Interviewer: The target is chicken RecQ-mediated genome instability protein 2: MAGEAASPPLKVLAAQLRAAGRGAGGTWRLSRTETGRAPLCLRAVWMQGTVLQVERGGGGSARLRDGSGHFTVLGVEDVPRGRPCLSAGKYVMVMGMVRACSPEPVLRAIKMTDLSENPVHEEMWGLEVEELHRVIP

The starting nanobody, numbered sequentially rather than by an antibody scheme, is: QLQLVESGGGLVQAGGSLRLSCTASGSTGVMGWFRQGPGKEREFVAVISSLSGRTYYVDSVKGRFTISRDNAKNTLYLQMNSLKSEDTAVYYCAAVLYGDGDVKSYWGKGTRVTVSS

A model of the two together, with the target as the first chain:
């Protein structure tokens, strides 16, 4: 539990992760030079997207898209409520650890939520990500 | 538990205007308006960010509807101009809150808008 409150998951879009730079010690960082703010560290992230392809076995994986690009989520069957999300066409929320950023972002799932029944989530996600990035010092 | 209460709906002739309001019981992030017409599924209308004021609209209302908010009053507005019969619907205020590795959505009870020809 120590450190969890000091490093909350960052809300991001796939294109932002794909463009992330590598910092010292193997960490990934998201540049904010267009707003003049310090880079954001990428460890745990929140992402949303529509499931395009699924692979069962080996902990299960899914390839997703948001409005900005594609990303892959690993270990879907290993987390609570992950198995129902492993179906093409579902719109899902993923909290996960960044494993790779390019050529396509890859996350290891920590928590997943099926958001398919409520369209509000998809419509609001882009503005939610943008607003957070504009207010974080 | 966040509560959202809409008001301002009513009967209006085509070409007319209405202003909807939604008061939230506490601070919110991104908020928006959705609507559900007779025999249709609930559809997105407009969304506004909490701080930057950036907005997004469904194409069918662009140029006619304006979403805005007053953060001091926790109130969301929808100014609806040049109303058409297809705008007839129950209009719902919505907010999404994130916390503790989860996400929750909140909806108002809705306010009815009827556009007569």
């Amino acid at each position: 539990m120590a450190g969890e409150a000091a490093s909350p998951p960052l809300k991001v879009l796939a294109a932002q992760l794909r463009a992330a730079g590598r910092g010292a010690g193997g960490t990934w960082r998201l540049s904010r030079t267009e707003t003049g703010r310090a880079p954001l560290c990428l460890r745990a992230v929140w992402m949303q997207g529509t499931v395009l392809q699924v692979e069962r076995g080996g902990g299960g994986s899914a390839r997703l898209r948001d409005g900005s690009g594609h990303f892959t989520v690993l270990g879907v069957e290993d987390v609570p409520r992950g198995r129902p999300c492993l179906s093409a066409g579902k719109y899902v929320m993923v909290m996960g650890m960044v494993r790779a950023c390019s050529p396509e972002p890859v996350l290891r799932a920590i928590k997943m939520t099926d958001l398919s029944e409520n369209p509000v989530h998809e419509e609001m996600w882009g503005l939610e990500v943008e607003e957070l990035h504009r207010v974080i010092p | 538990q966040l509560q959202l209460v809409e008001s301002g709906g009513g009967l209006v002739q085509a070409g007319g205007s209405l202003r909807l309001s939604c008061t939230a019981s506490g601070s919110t992030g991104v908020m928006g308006w959705f609507r559900q017409g007779p025999g249709k599924e609930r559809e997105f209308v407009a969304v506004i960010s909490s701080l930057s004021g950036r907005t997004y609209y469904v194409d069918s209302v662009k140029g006619r509807f304006t979403i805005s908010r007053d953060n001091a009053k926790n109130t969301l507005y929808l100014q609806m101009n040049s109303l058409k019969s297809e705008d007839t619907a129950v209009y719902y205020c919505a907010a999404v809150l994130y916390g503790d590795g989860d996400v929750k959505s909140y909806w108002g009870k809705g306010t009815r808008v009827t556009v007569s020809s």

Designer: All structures and effects on binding here are computed predictions, not measurements.

Interviewer: The first round swaps V to A at position 30, where the binder's valine rests on target M124, L127 and E128. Tighter, looser, or the same?

Designer: About the same, as predicted, so V30 stays. Alanine keeps M124 and hydrogen-bonds to E128 through its backbone, suggesting the extra bulk is dispensable.

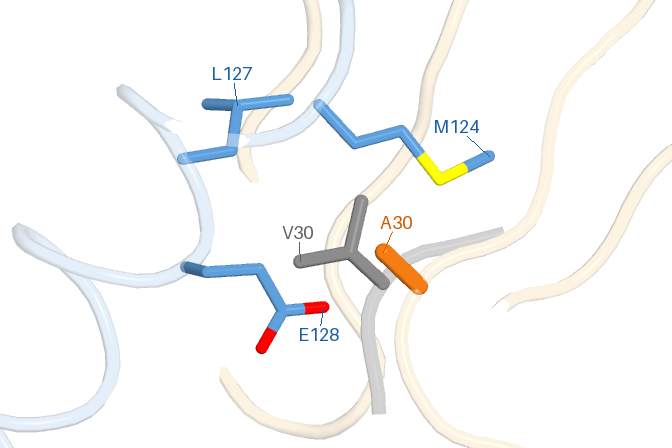
V to A at position 30 by target M124, L127 and E128, with the old side chain gray, the new orange and the target blue. In every panel, a dashed line is a polar contact in that particular model; the text follows the consensus of the predictions, so the two can differ.

Interviewer: Take S to H at position 49 with V to M at position 103. The serine hydrogen-bonds to target E131; the valine touches target L115 and H121. Which way does affinity shift?

Designer: Sharply downward in the prediction, so both are dropped. No reliable pose emerges. Either larger side chain might crowd the interface.

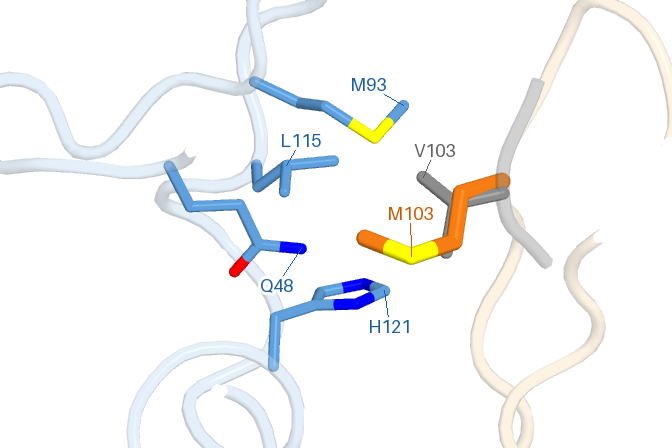
V to M at position 103 by target M93, L115 and H121.

Interviewer: Would L to R at position 51 mature affinity? The leucine touches target E131 and V135, and its backbone bonds to E131.

Designer: No, predicted affinity stays flat, and L51 remains. Arginine keeps the backbone bond and trades V135 for a salt bridge to E131, perhaps an even exchange.

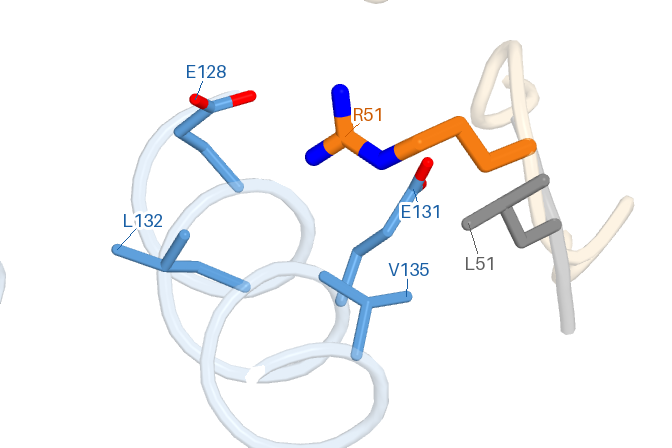
L to R at position 51 by target E131 and V135.

Interviewer: Your verdict on G to M at position 32, where glycine grazes target M124?

Designer: Far looser, by prediction, so G32 stays. The binder can no longer be placed with confidence, possibly because a long side chain has no room here.

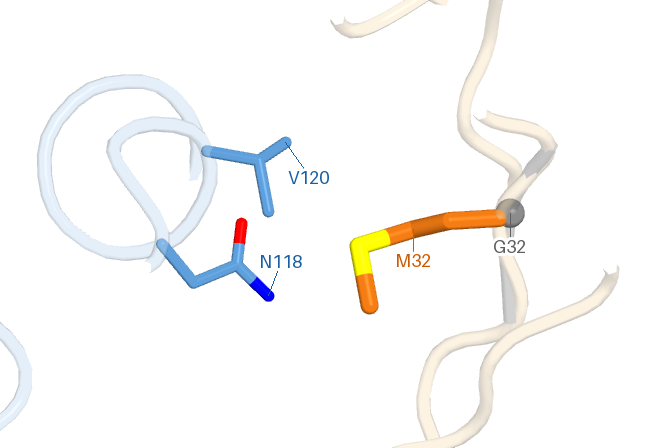
G to M at position 32 by target N118 and V120, with the old binder laid onto the new pose.

Interviewer: Next come L to S at position 97 and Y to W at position 98. The leucine has no consistent contact; the tyrosine touches target K11, M93, W125 and E128 and bonds to Q48. Up or down?

Designer: Neither, in the model, and neither is kept. Tryptophan loses K11 and Q48 but reaches target M124 and bonds to H121. Either aromatic ring seems to suit this patch.

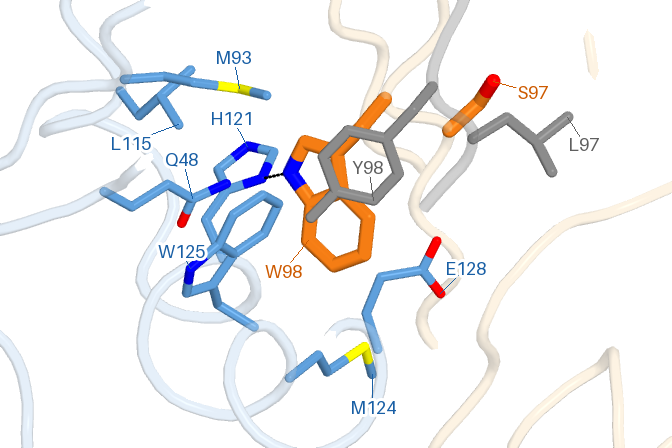
Y to W at position 98 and L to S at position 97, with target M93, H121 and W125.

Interviewer: Do V to H at position 96 and D to Y at position 102 mature affinity? The valine sits against target V120, H121 and M124; the aspartate skims target W46, K111 and T113.

Designer: No, they are expected to erode it badly, and both are discarded. There is no dependable pose. A bulky, polar histidine may suit that greasy patch poorly, but either swap could be responsible.

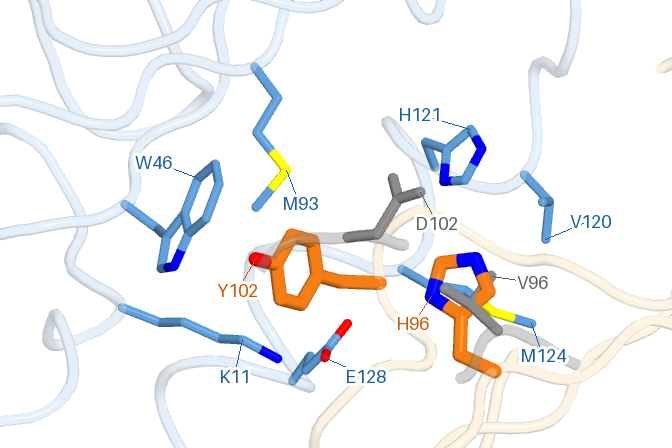
V to H at position 96 and D to Y at position 102 by target W46, V120 and M124, with the old binder laid onto the new pose.

Interviewer: S to R at position 50 replaces a serine that only brushes target E131. Tighter, looser, or the same?

Designer: Tighter, as modelled, so R50 enters the working design. It bonds to E131 through its backbone. Its charge might complement this acidic helix, but no salt bridge appears, so the reason is uncertain.

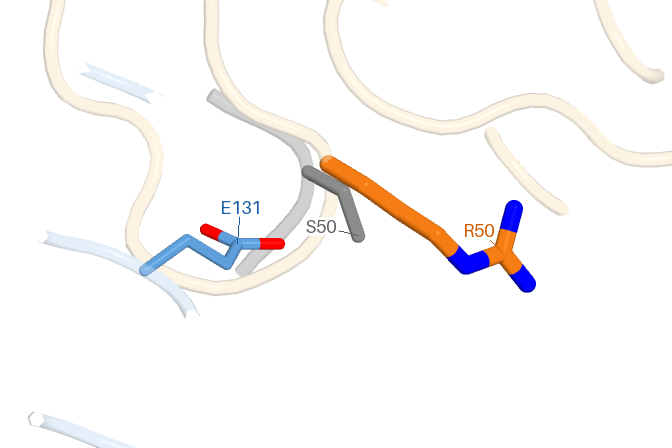
S to R at position 50 by target E131.

Interviewer: Consider R to Y at position 54 with S to A at position 105. The arginine forms a salt bridge with target E130 near the like-charged R134; the serine bonds to target N118. Which direction?

Designer: Neither; predicted affinity holds, and the pair is left out. Tyrosine touches E130 and bonds to R134, while alanine rests on N118. Relieving repulsion may offset the lost salt bridge.

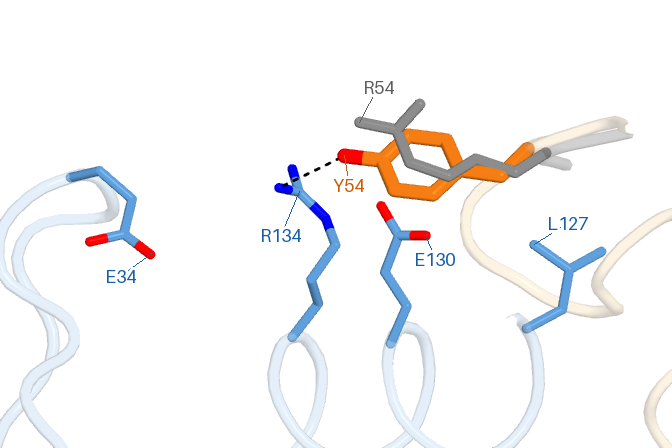
R to Y at position 54 by target E130 and R134.

Interviewer: Is V to P at position 30, with S to A at position 105, affinity-maturing? The valine touches target M124, L127 and E128, with a backbone bond to E128; the serine bonds to target N118.

Designer: Yes, in the prediction, and both join the working design. Proline keeps only M124, and alanine lies against N118. Proline may stiffen its loop helpfully, though neither swap is tested alone.

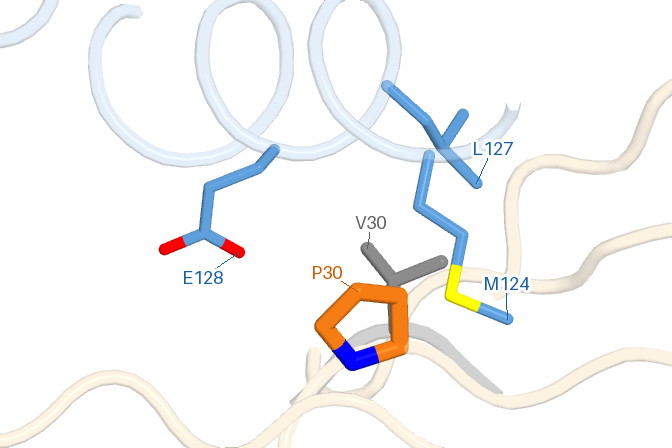
V to P at position 30 by target M124, L127 and E128.

Interviewer: Your verdict on V to T at position 96, whose valine now touches target V120 and M124?

Designer: Looser, as computed, so V96 stays. Threonine keeps M124 but loses V120. It is similar in size, so a hydroxyl in place of a methyl probably suits this hydrophobic spot poorly.

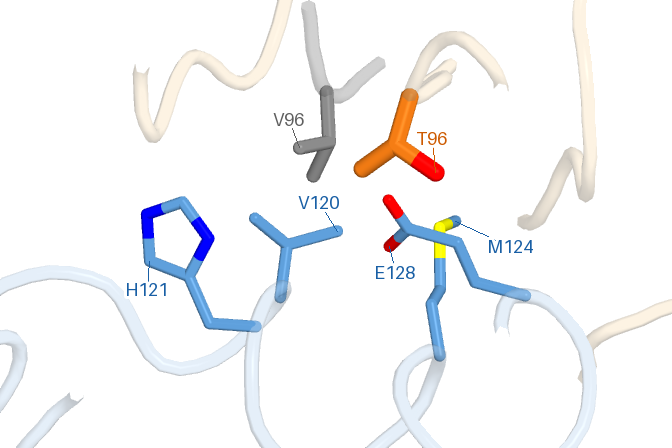
V to T at position 96 by target V120 and M124.

Interviewer: In this working design, where does G to M at position 32 send affinity? Glycine still grazes target M124.

Designer: Steeply downward, by prediction, and it is rejected. Methionine reaches target V120, E123 and M124, but binder V47 loses M124, and L51 and R54 lose packing too. It may wedge the surfaces apart.

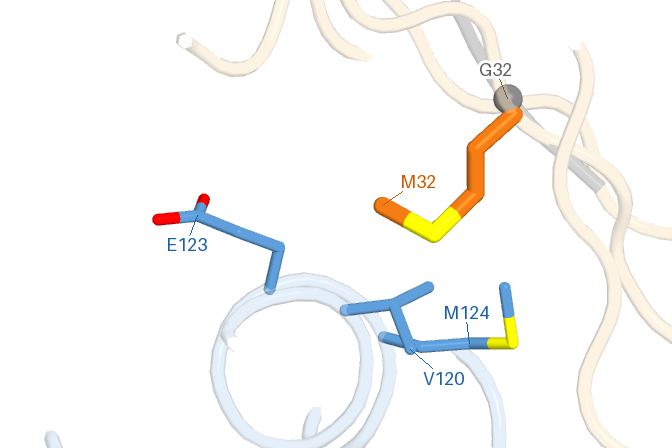
G to M at position 32 by target V120, E123 and M124.

Interviewer: Would L to S at position 51 mature affinity? Leucine touches target E131 and V135.

Designer: No, modelled affinity is level, so L51 stays. Serine retains the backbone bond to E131 and replaces the packing with another hydrogen bond. The backbone may matter most here.

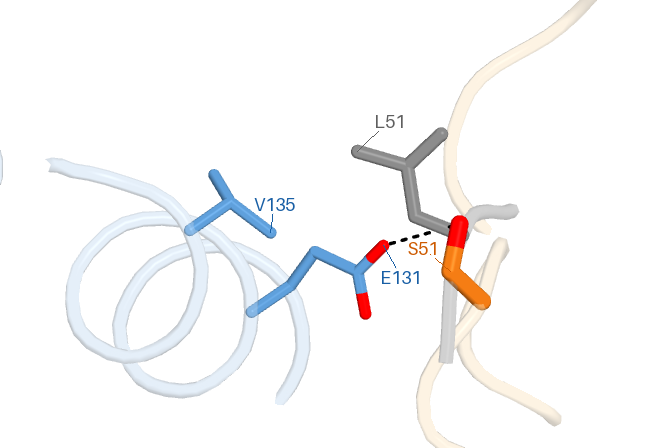
L to S at position 51 by target E131 and V135.

Interviewer: V to P at position 103 alters a residue lying on target M93, L115 and H121. Tighter, looser, or the same?

Designer: Tighter, in the model, and P103 joins the working design. It touches the same residues, while binder D102 gains a hydrogen bond to target T113 and binder G101 loses one to target K111. Proline plausibly holds the loop in a favorable shape.

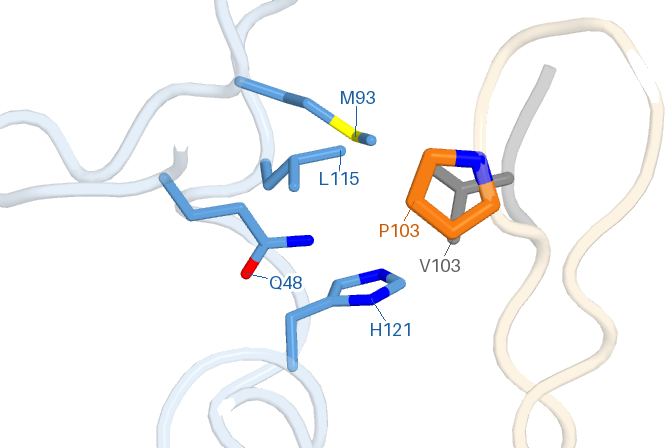
V to P at position 103 by target M93, L115 and H121.

Interviewer: Which direction for L to N at position 51? Leucine now touches only target E131, with its backbone bond intact.

Designer: Neither, as predicted, so it is not adopted. Asparagine keeps that bond and adds another to E131, again suggesting a tolerant position.

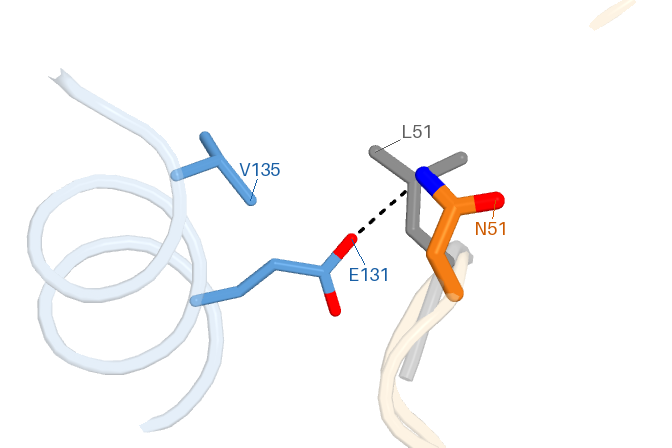
L to N at position 51 by target E131 and V135.

Interviewer: Does the reversal, R to S at position 50, mature affinity? Arginine's backbone bonds to target E131.

Designer: No, computed affinity stays flat, and R50 remains. Serine makes its own bond to E131, and binder R54 gains target L127 and E130. Arginine's earlier advantage seems to depend on its surroundings.

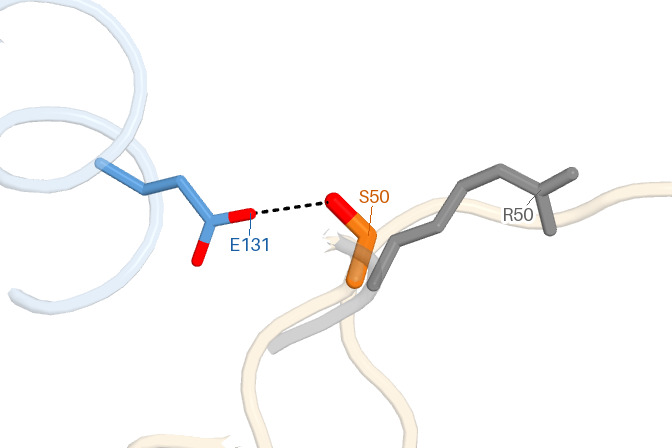
R to S at position 50 by target E131.

Interviewer: Your verdict on S to Y at position 52? Serine bonds to target E131 through both backbone and side chain.

Designer: The same, by prediction, so S52 stays. Tyrosine keeps the backbone bond and lies across target E131, R134 and V135, perhaps compensating for the lost side-chain bond.

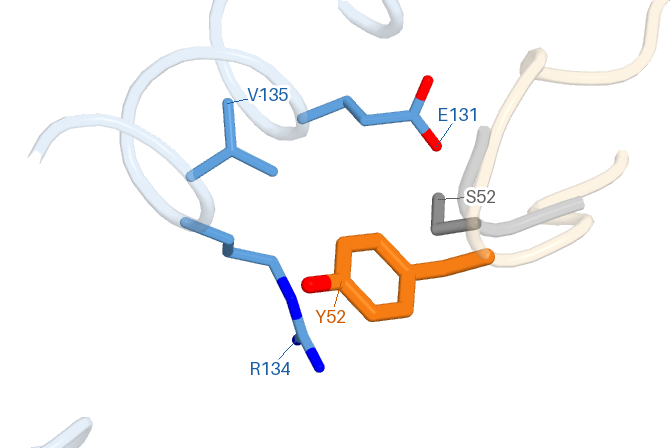
S to Y at position 52 by target E131, R134 and V135.

Interviewer: Which way does P to M at position 103 move affinity? Proline rests on target M93, L115 and H121.

Designer: Far downward, as modelled, so P103 stays. Methionine keeps those contacts and adds target Q48, but binder D102 loses target T113 and binder V96 loses H121. A long, flexible residue probably unsettles the loop, which also fits the earlier paired swap here.

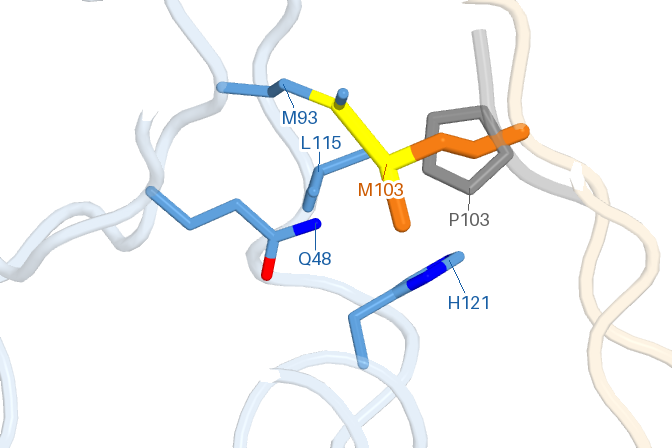
P to M at position 103 by target Q48, M93, L115 and H121.

Interviewer: Is I to W at position 48 affinity-maturing? Isoleucine hardly reaches target L127.

Designer: No, it erodes predicted affinity and is dropped. Tryptophan hardly reaches L127 either, and binder S49 and R50 lose their hydrogen bonds to target E131. Its bulk may displace those neighbors.

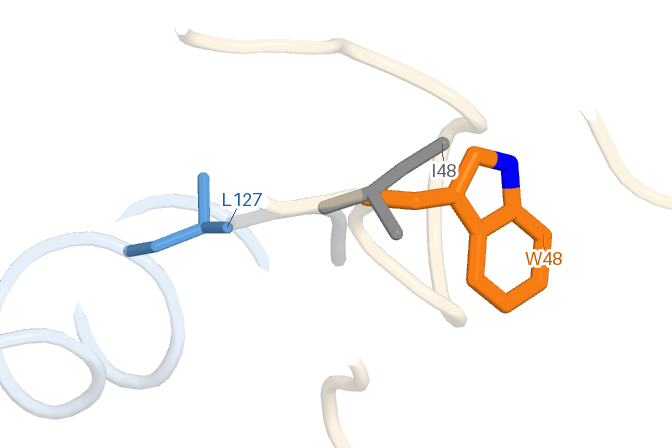
I to W at position 48 by target L127.

Interviewer: And R to K at position 50, where the backbone bonds to target E131: tighter, looser, or the same?

Designer: The same, in the prediction, so R50 stays. Lysine preserves that bond, which apparently does not require arginine.

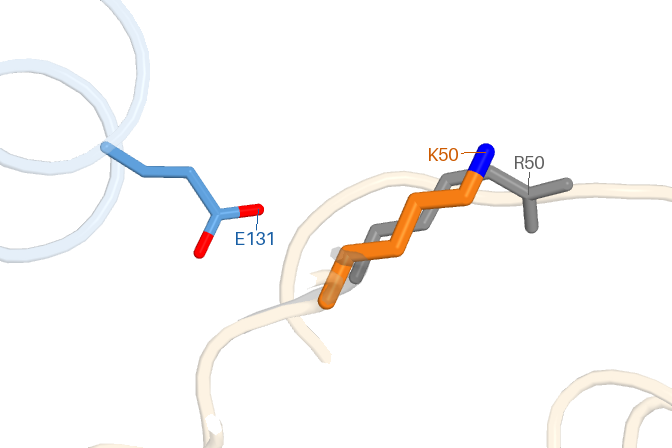
R to K at position 50 by target E131.

Interviewer: Which design comes out best?

Designer: The one carrying P30, R50, P103 and A105. It has a confidently modelled interface and is predicted to bind far better than the start: QLQLVESGGGLVQAGGSLRLSCTASGSTGPMGWFRQGPGKEREFVAVISRLSGRTYYVDSVKGRFTISRDNAKNTLYLQMNSLKSEDTAVYYCAAVLYGDGDPKAYWGKGTRVTVSS

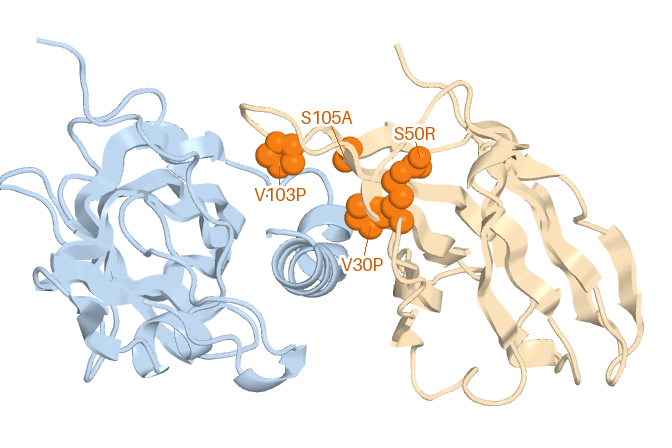
The final complex, with the target pale blue, the binder pale orange and side chains that differ from the start as orange spheres.

Interviewer: What does this target want from a binder?

Designer: The predictions favor hydrophobic cover for the target's helical stretch around V120, M124 and L127, supplied by binder P30, F34, V47, V96 and W107, with an aromatic ring at position 98 against target W125. They favor hydrogen bonds from binder positions 49 to 52 to target E131. Many come from the backbone, and positions 50 to 52 accept varied side chains.

Proline is preferred at position 103, against target M93, L115 and H121, beside an acidic D102 that pairs with target R81 and K111. Keep glycine at position 32, and avoid a polar residue at 96, methionine at 103 and tryptophan at 48. Added bulk can gain contacts of its own while costing its neighbors theirs.